Student: The target is the DUF4384 domain-containing protein from Hormoscilla sp. GUM202, or one domain of it.
Target sequence: MGPVIANNLNMWSPYQDCVRLGSNIRFEVEQGRAGHLLLLEKATSGKVFCLCPSFLAPRPYLRDGKTVLPQEGSPFKSFKITGNIRIEQIVAVMREKLPPLNWIPQPDKQPLQLQKDHLRQLLQYLEGRSEYQVLYTEYTVTA
Starting binder sequence: QKFLKNFLIAMQFLLNIYLWLLEEEKKKKKKDKDEEEEEEEEEEKREEREAKKAVKLLKKLNKKYQKNQKEPVYLRVRILQ

Backbone model:
Amino acid sequence: MGPVIANNLNMWSPYQDCVRLGSNIRFEVEQGRAGHLLLLEKATSGKVFCLCPSFLAPRPYLRDGKTVLPQEGSPFKSFKITGNIRIEQIVAVMREKLPPLNWIPQPDKQPLQLQKDHLRQLLQYLEGRSEYQVLYTEYTVTA
Amino acid sequence: QKFLKNFLIAMQFLLNIYLWLLEEEKKKKKKDKDEEEEEEEEEEKREEREAKKAVKLLKKLNKKYQKNQKEPVYLRVRILQ
């Protein structure tokens, strides 16, 4: 299953952001309408984390315009890029309200590592709704 | 259009992660279990039905998105260094 996603992205990719190991980065989220952000990141290991909401993004309701993560109030000012060369994959879901799923973390909790039932519930919820935006992007960690 | 393609890529990505996690759980159960197959078969059938439901869900989402054809509200994520 992971190779299927990689196969789709092994061709030329419009997502050509590169980040060197050891760098400190931040994410900039920009949108044309206020709403709540659900932000998920998957590393090559297959682990998926919910970065927003979490203590990295304690105010998941974003105003129109630009917001930087980690947000003010977070214990971190940036994400230090460690580990191996890899592709990090990001999905953002933007909606007036966060999905009413019991696993979505409270803003003062650490990023949740998602399990299969969390993803199933999210997919089922999104199928029943139409008032949301979803964005996929990625960046490459290089040496 | 970029927006339509990105929506489909995002939903396919989420579905693929789900299916991958489901398969990993199957591998762990099979590795740890000896010959008590009847309960394992019933759970595998339930998980297979869930995977088929997820594939059908993606197909429904794809059709719904194509019918609506609305330009999405602007959303972008950038990497700042």
């Amino acid at each position: 299953m992971g190779p299927v996603i990689a196969n789709n992205l092994n061709m030329w990719s419009p997502y050509q952001d590169c980040v060197r190991l050891g760098s400190n980065i931040r994410f900039e989220v920009e949108q044309g309408r206020a709403g709540h952000l659900l932000l998920l990141e998957k590393a090559t290991s297959g682990k998926v984390f919910c970065l927003c909401p979490s203590f990295l993004a304690p105010r998941p309701y974003l105003r129109d315009g630009k917001t930087v993560l980690p947000q003010e109030g977070s214990p971190f000012k940036s994400f230090k890029i460690t580990g191996n060369i890899r592709i990090e994959q990001i999905v953002a879901v933007m909606r007036e309200k966060l999905p009413p799923l019991n696993w979505i973390p409270q803003p003062d909790k650490q990023p949740l590592q998602l399990q299969k039932d969390h993803l199933r519930q999210l997919l089922q919820y999104l199928e029943g709704r139409s008032e949301y935006q979803v964005l996929y992007t990625e960046y490459t960690v290089t040496a | 259009q970029k927006f339509l393609k990105n929506f489909l890529i995002a939903m396919q990505f989420l579905l693929n992660i789900y299916l991958w996690l489901l398969e990993e759980e199957k591998k762990k159960k099979k590795k740890d279990k000896d010959e008590e197959e009847e309960e394992e078969e019933e759970e595998e059938k339930r998980e297979e039905r869930e995977a088929k439901k997820a594939v059908k869900l993606l197909k429904k989402l794809n059709k719904k998105y194509q019918k609506n054809q609305k330009e999405p509200v602007y959303l972008r994520v950038r990497i700042l260094q």
Every structure and every effect we discuss comes from calculation, judged by how the modelled interface scores, and none of it has been tested in the lab. The first design combines two changes, E25Y in the binder's first helix and R78L in its strand. What do they do?

Tutor: Together they are predicted to be harmful, so the starting design stays the best. Binder E25 forms a salt bridge with the target's K116. Binder R78 forms one with the target's E28, while its backbone pairs with the backbone of that same residue. The model doesn't place the changed binder reliably, so there are no new contacts to compare. Both changes remove a charge that faces an opposite charge, which may be the reason, but the pair can't tell us which loss matters more.

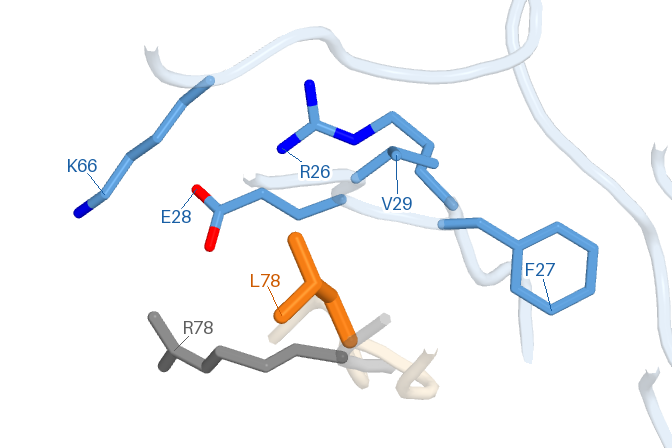
R78L laid onto the earlier design's pose, with the old side chain in gray, the new one in orange and target residues R26, F27, E28, V29 and K66 in blue. The close-ups each come from a single predicted structure, whose polar contacts are dashed; the text counts only contacts that most of the models share.

Student: Next is L61M, in the second helix. Both side chains are nonpolar, so does the swap matter?

Tutor: It does: this design scores above the starting one and becomes the best design so far, so M61 is carried forward. L61 rests against the target's E127 only, whereas M61 touches both E127 and L126. Nearby, binder K60 gains a salt bridge with E127, though M11 loses its contact with L126. A likely reason is that methionine's longer, flexible side chain reaches more of the target while staying nonpolar, as suits a neighbor like L126.

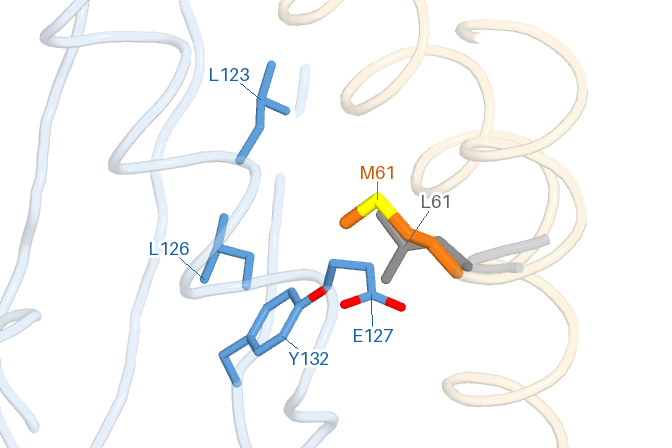
L61M beside target residues L123, L126, E127 and Y132.

Student: Now R76A, in the strand. It swaps a long, charged side chain for a very small one. What happens?

Tutor: The modelled interaction gets stronger, and A76 joins M61 in the best design so far. R76 meets the target through its backbone, which pairs with the backbone of E30, and A76 keeps that pairing. The arginine side chain has no target contact of its own in the model, so trimming it probably costs little. Why the result is an actual gain is less clear. Binder Q69 picks up a hydrogen bond to the backbone of S130, but Y74 loses its hydrogen bond to E30.

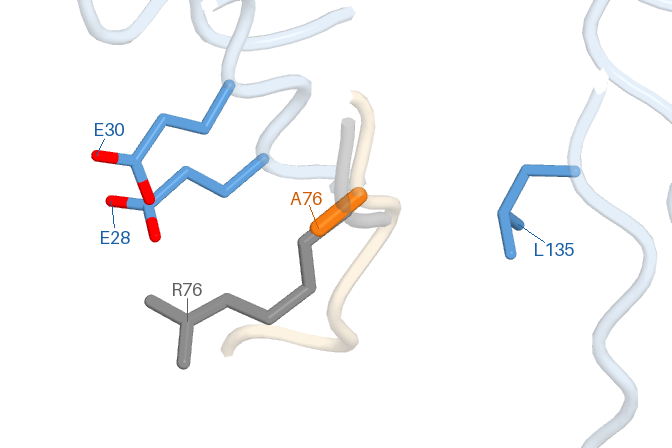
R76A beside target residues E28, E30 and L135.

Student: Back to position 61, with M61H. How does histidine compare with methionine there?

Tutor: It scores far below the best design so far, so M61 stays. H61 only grazes L126, G128 and Y132, and the contact with E127 is gone. The surroundings loosen too: K60 no longer rests against E127, and Y65 comes away from Y132. Histidine is more polar than methionine, so it is probably a poorer match for the nonpolar L126.

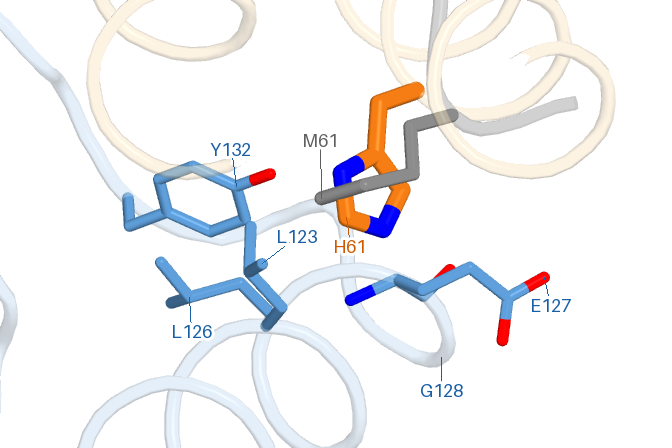
M61H beside target residues L123, L126, E127, G128 and Y132.

Student: The next design pairs M11S, in the first helix, with R78L again. What is the verdict?

Tutor: The pair is computed to be strongly unfavorable, and neither change is kept. M11 sits against the target's V134. In the best design so far, R78 forms salt bridges with both E28 and E30. The changed binder again has no dependable placement, so the new contacts can't be read. Serine is small and polar where a nonpolar side chain meets a valine, and leucine can't replace arginine's charge. Either loss could contribute, and this design doesn't separate them.

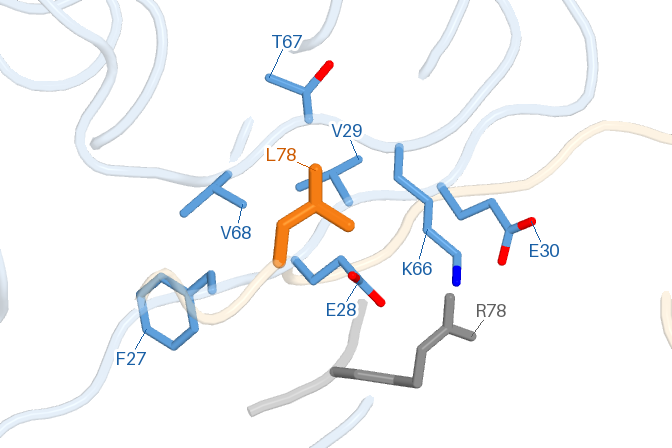
R78L laid onto the earlier design's pose, beside target residues F27, E28, V29, E30, K66, T67 and V68.

Student: V77T is a subtle one, since threonine and valine have nearly the same shape. Does the strand notice?

Tutor: Yes, it is predicted to be harmful, and V77 remains. The contacts at the position itself don't show why: V77 touches the target's L135, and T77 touches L135 and V29. The losses are next door, where binder V73 leaves M94, L75 leaves A92, and R78 loses its salt bridge with E30. One plausible reason is that threonine's hydroxyl group brings polarity into a nonpolar patch.

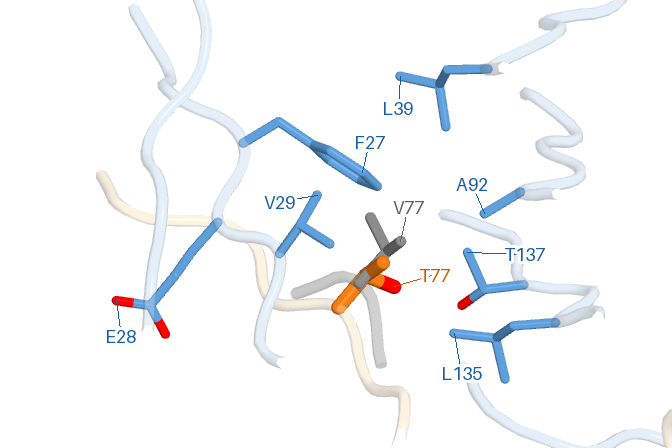
V77T beside target residues F27, E28, V29, L39, A92, L135 and T137.

Student: What about F3L, near the start of the first helix?

Tutor: The design scores below the best so far, so F3 is kept. F3 makes only slight contact with the target's Q133, and L3 has no lasting contact at all. Elsewhere, Y65 lets go of S130 while N68 takes hold of it. Those differences are too small to explain the result, so it's best to leave the cause open.

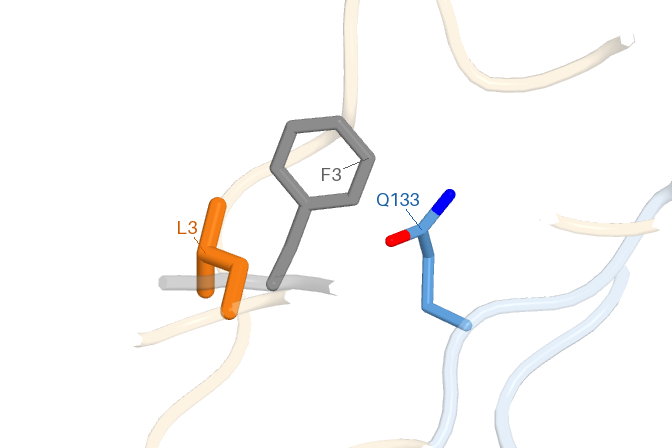
F3L beside target residue Q133.

Student: Then Y18H, farther along the same helix. One ring replaces another, so is that a fair trade?

Tutor: Not according to the model: the interaction gets weaker, and Y18 stays. The tyrosine lies across K116, L119, R120 and L123 on a target helix. H18 keeps the last three but loses K116. Histidine's ring is smaller and more polar, so it probably covers this mixed surface less well. A few contacts shift elsewhere, some gained and some lost.

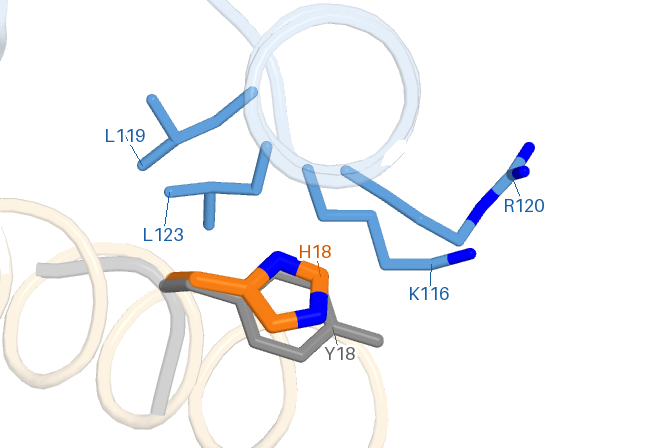
Y18H beside target residues K116, L119, R120 and L123.

Student: Y74K puts a positive charge in the loop just before the strand, close to the target's E30. What does that bring?

Tutor: It brings a salt bridge, yet the design scores far below the best so far, and Y74 stays. K74 still touches E30, now with that salt bridge, and keeps the backbone pairing with G32. So the contacts at position 74 don't account for the drop. Nearby, however, V73 loses M94 and L75 loses A92, both nonpolar contacts, which may be part of the cost. One new charge pair doesn't guarantee a better interface.

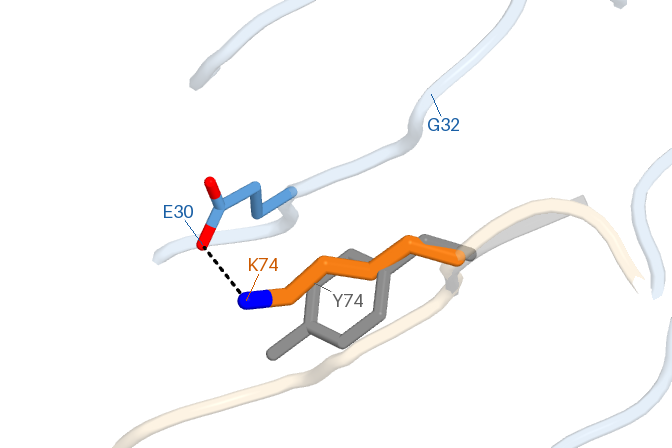
Y74K beside target residues E30 and G32.

Student: The next design makes two changes, E25D in the first helix and K64N in the second. Both new side chains are shorter. How does it fare?

Tutor: The pair is predicted to be helpful, and both D25 and N64 enter the best design so far. D25 keeps the salt bridge with the target's K116 and now also lies against it. K64's side chain hydrogen-bonds to the backbone of G128, and N64's does the same with R129. The shared feature is that each shorter side chain keeps the chemistry its site was using, negative charge at 25 and hydrogen bonding at 64. Since the changes arrive together, neither can claim the gain.

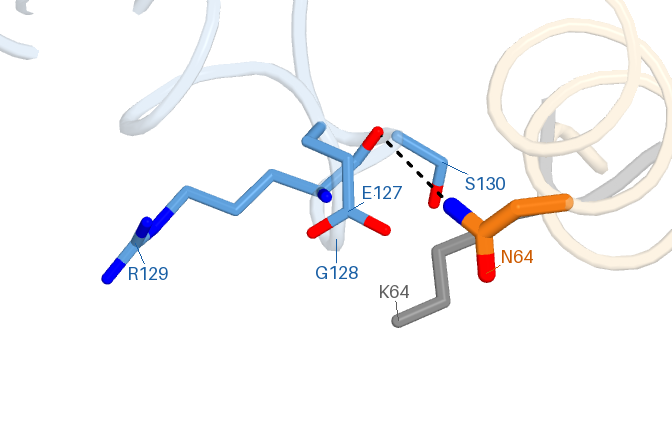
K64N beside target residues E127, G128, R129 and S130.

Student: L58K is in the second helix, at a residue with no lasting contact with the target. Does it make a difference?

Tutor: A large one: the modelled interaction gets much weaker, and L58 stays. K58 doesn't hold on to the target either, so the cause must be indirect. Binder N16 loses I5 and A6, and Y65 loses S130, although L57 and M61 both gain L123. Perhaps L58 supports the binder's own packing, where a charge would fit badly, but the contacts can't confirm that.

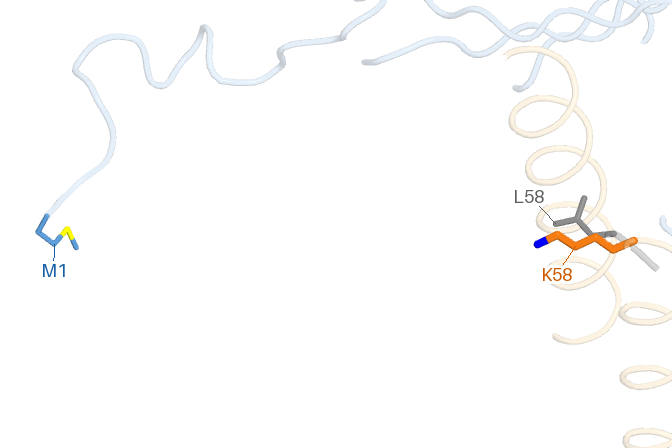
L58K beside target residue M1.

Student: The next design has L15H and Y18R, both in the first helix. What becomes of that face?

Tutor: The two together are computed to be very unfavorable, so L15 and Y18 remain. L15 sits against the target's L123, and Y18 covers K116, L119 and R120. With both changed, the model has no dependable placement for the binder. Arginine at 18 would put a positive charge near the positive K116 and R120, so repulsion is a reasonable suspect. L15H may add to the harm, and its share is unknown.

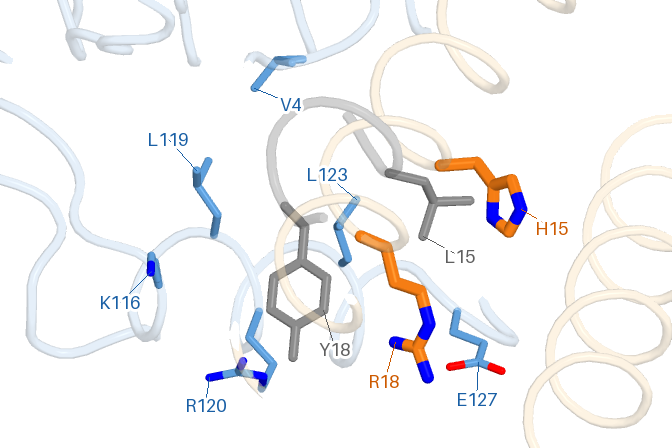
L15H and Y18R beside target residues V4, K116, L119, R120, L123 and E127.

Student: Here R78L comes with I79T, its neighbor in the strand. Can the strand absorb both?

Tutor: No, this design scores far below the best so far, and R78 and I79 are retained. R78's backbone pairing with E28 and its salt bridges with E28 and E30 are gone, leaving L78 in contact with F27. I79 nestles among D17, I25, F27 and Y139, while T79 just brushes R26 and E28. The whole binder also shifts on the target. Losing charge at 78 and nonpolar bulk at 79 probably both hurt, but their effects can't be split.

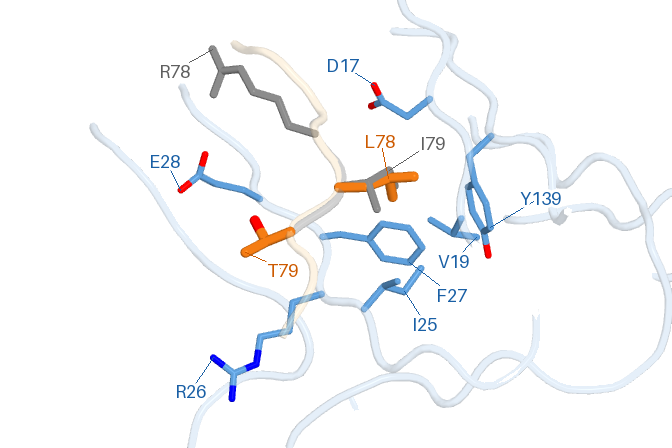
R78L and I79T beside target residues D17, V19, I25, R26, F27, E28 and Y139.

Student: Now R78L is combined with F13K, in the middle of the first helix. What does the model say?

Tutor: The combination is predicted to be very harmful, and F13 and R78 stay. F13 spans K42, Q89, V91 and Y136, but K13 keeps only Y136. L78 pairs through its backbone with R26 instead of E28 and touches both residues, with no salt bridge. The binder moves here too, so many contacts change at once. At 13, lysine gives up aromatic bulk and adds positive charge where the target already has K42, a likely part of the problem.

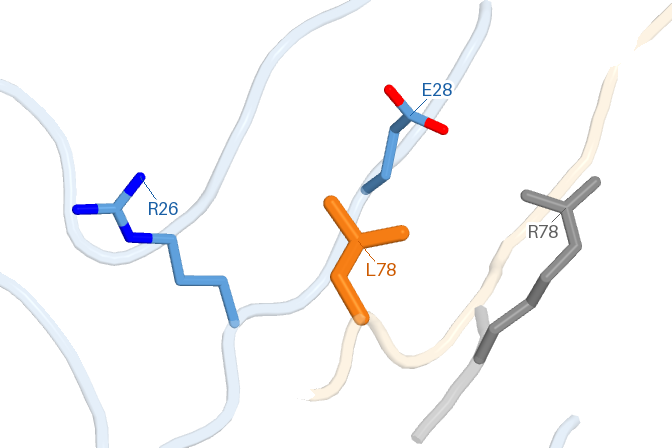
R78L, with the old binder laid onto the new pose, beside target residues R26 and E28.

Student: And E50T with R78L? E50 is in the second helix and has no lasting contact with the target.

Tutor: That design also scores far below the best so far, and both original residues are kept. Once more the changed binder can't be placed dependably. Of the two, only R78 has contacts to lose, namely its salt bridges with E28 and E30 and its backbone pairing with E28. That makes the lost charge the likelier cause, though E50T can't be cleared.

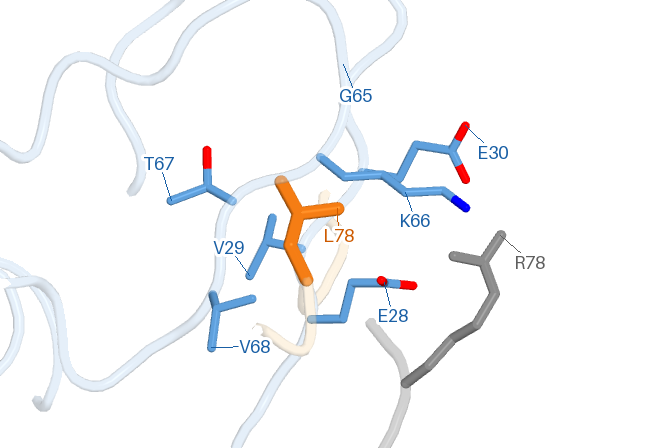
R78L laid onto the earlier design's pose, beside target residues E28, V29, E30, G65, K66, T67 and V68.

Student: The next design has F3I and F13L, two aromatic rings in the first helix swapped for smaller nonpolar side chains. Is being nonpolar enough?

Tutor: Apparently not: the pair is computed to be unfavorable, and both phenylalanines stay. L13 holds on to Q89 and Y136 but loses K42 and V91. Close by, A10 leaves V134, L14 leaves V91, and L15 leaves L123. I3 has no lasting contact, and F3 had only a slight one. The smaller side chain at 13 probably covers less of the target, though F3I may contribute.

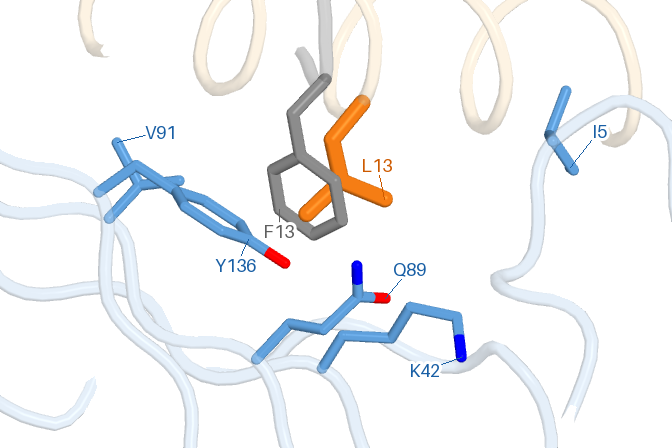
F13L beside target residues I5, K42, Q89, V91 and Y136.

Student: Which design ends up as the best?

Tutor: The one carrying L61M, R76A, E25D and K64N. Its modelled interaction is much stronger than that of the starting design.
Final binder sequence: QKFLKNFLIAMQFLLNIYLWLLEEDKKKKKKDKDEEEEEEEEEEKREEREAKKAVKLLKKMNKNYQKNQKEPVYLAVRILQ

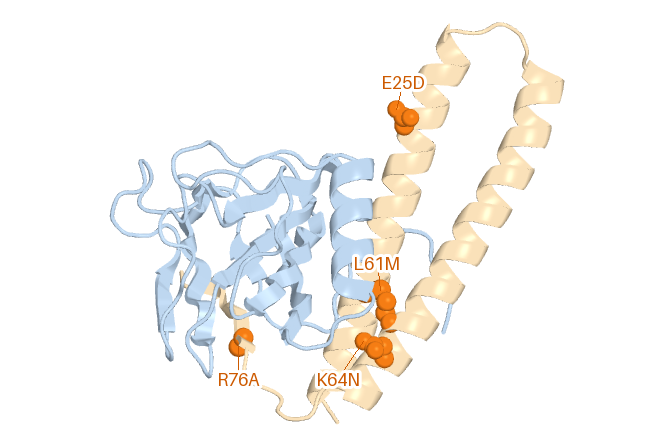
The whole final complex, with the target in pale blue, the binder in pale orange and the side chains that differ from the start as orange spheres.

Student: So what does this target want from a binder?

Tutor: The predictions favor a first helix with a broad nonpolar face. F7, M11, L14 and I17 lie along target residues such as V134, V91 and L119, and F13 fills the space between K42, Q89, V91 and Y136. Keep an aromatic at 13, since lysine and leucine both came out lower, each alongside another change. Keep tyrosine at 18, where histidine alone did worse and arginine did much worse in a pair. At 25, an acid suits K116.

In the second helix, position 61 favors a long, flexible, nonpolar side chain, and methionine outscored both leucine and histidine. Position 64 wants a side chain that can hydrogen-bond to the target's backbone around G128 and R129. L58 is best left alone, even without a target contact.

The strand holds on by backbone pairing with R26, E28 and E30. Position 76 accepts a small side chain, 77 favors valine over threonine, and 79 probably needs nonpolar bulk. At 78, arginine faces E28 and E30. R78L was in five designs that all scored lower, but never alone, so the case for arginine is strong without being isolated. Just before the strand, Y74 is preferred to lysine, despite the salt bridge lysine gains.

What to avoid, then, is polar or charged side chains on the nonpolar face, extra positive charge near K42, K116 or R120, and the assumption that a new salt bridge or a residue without target contacts settles the matter.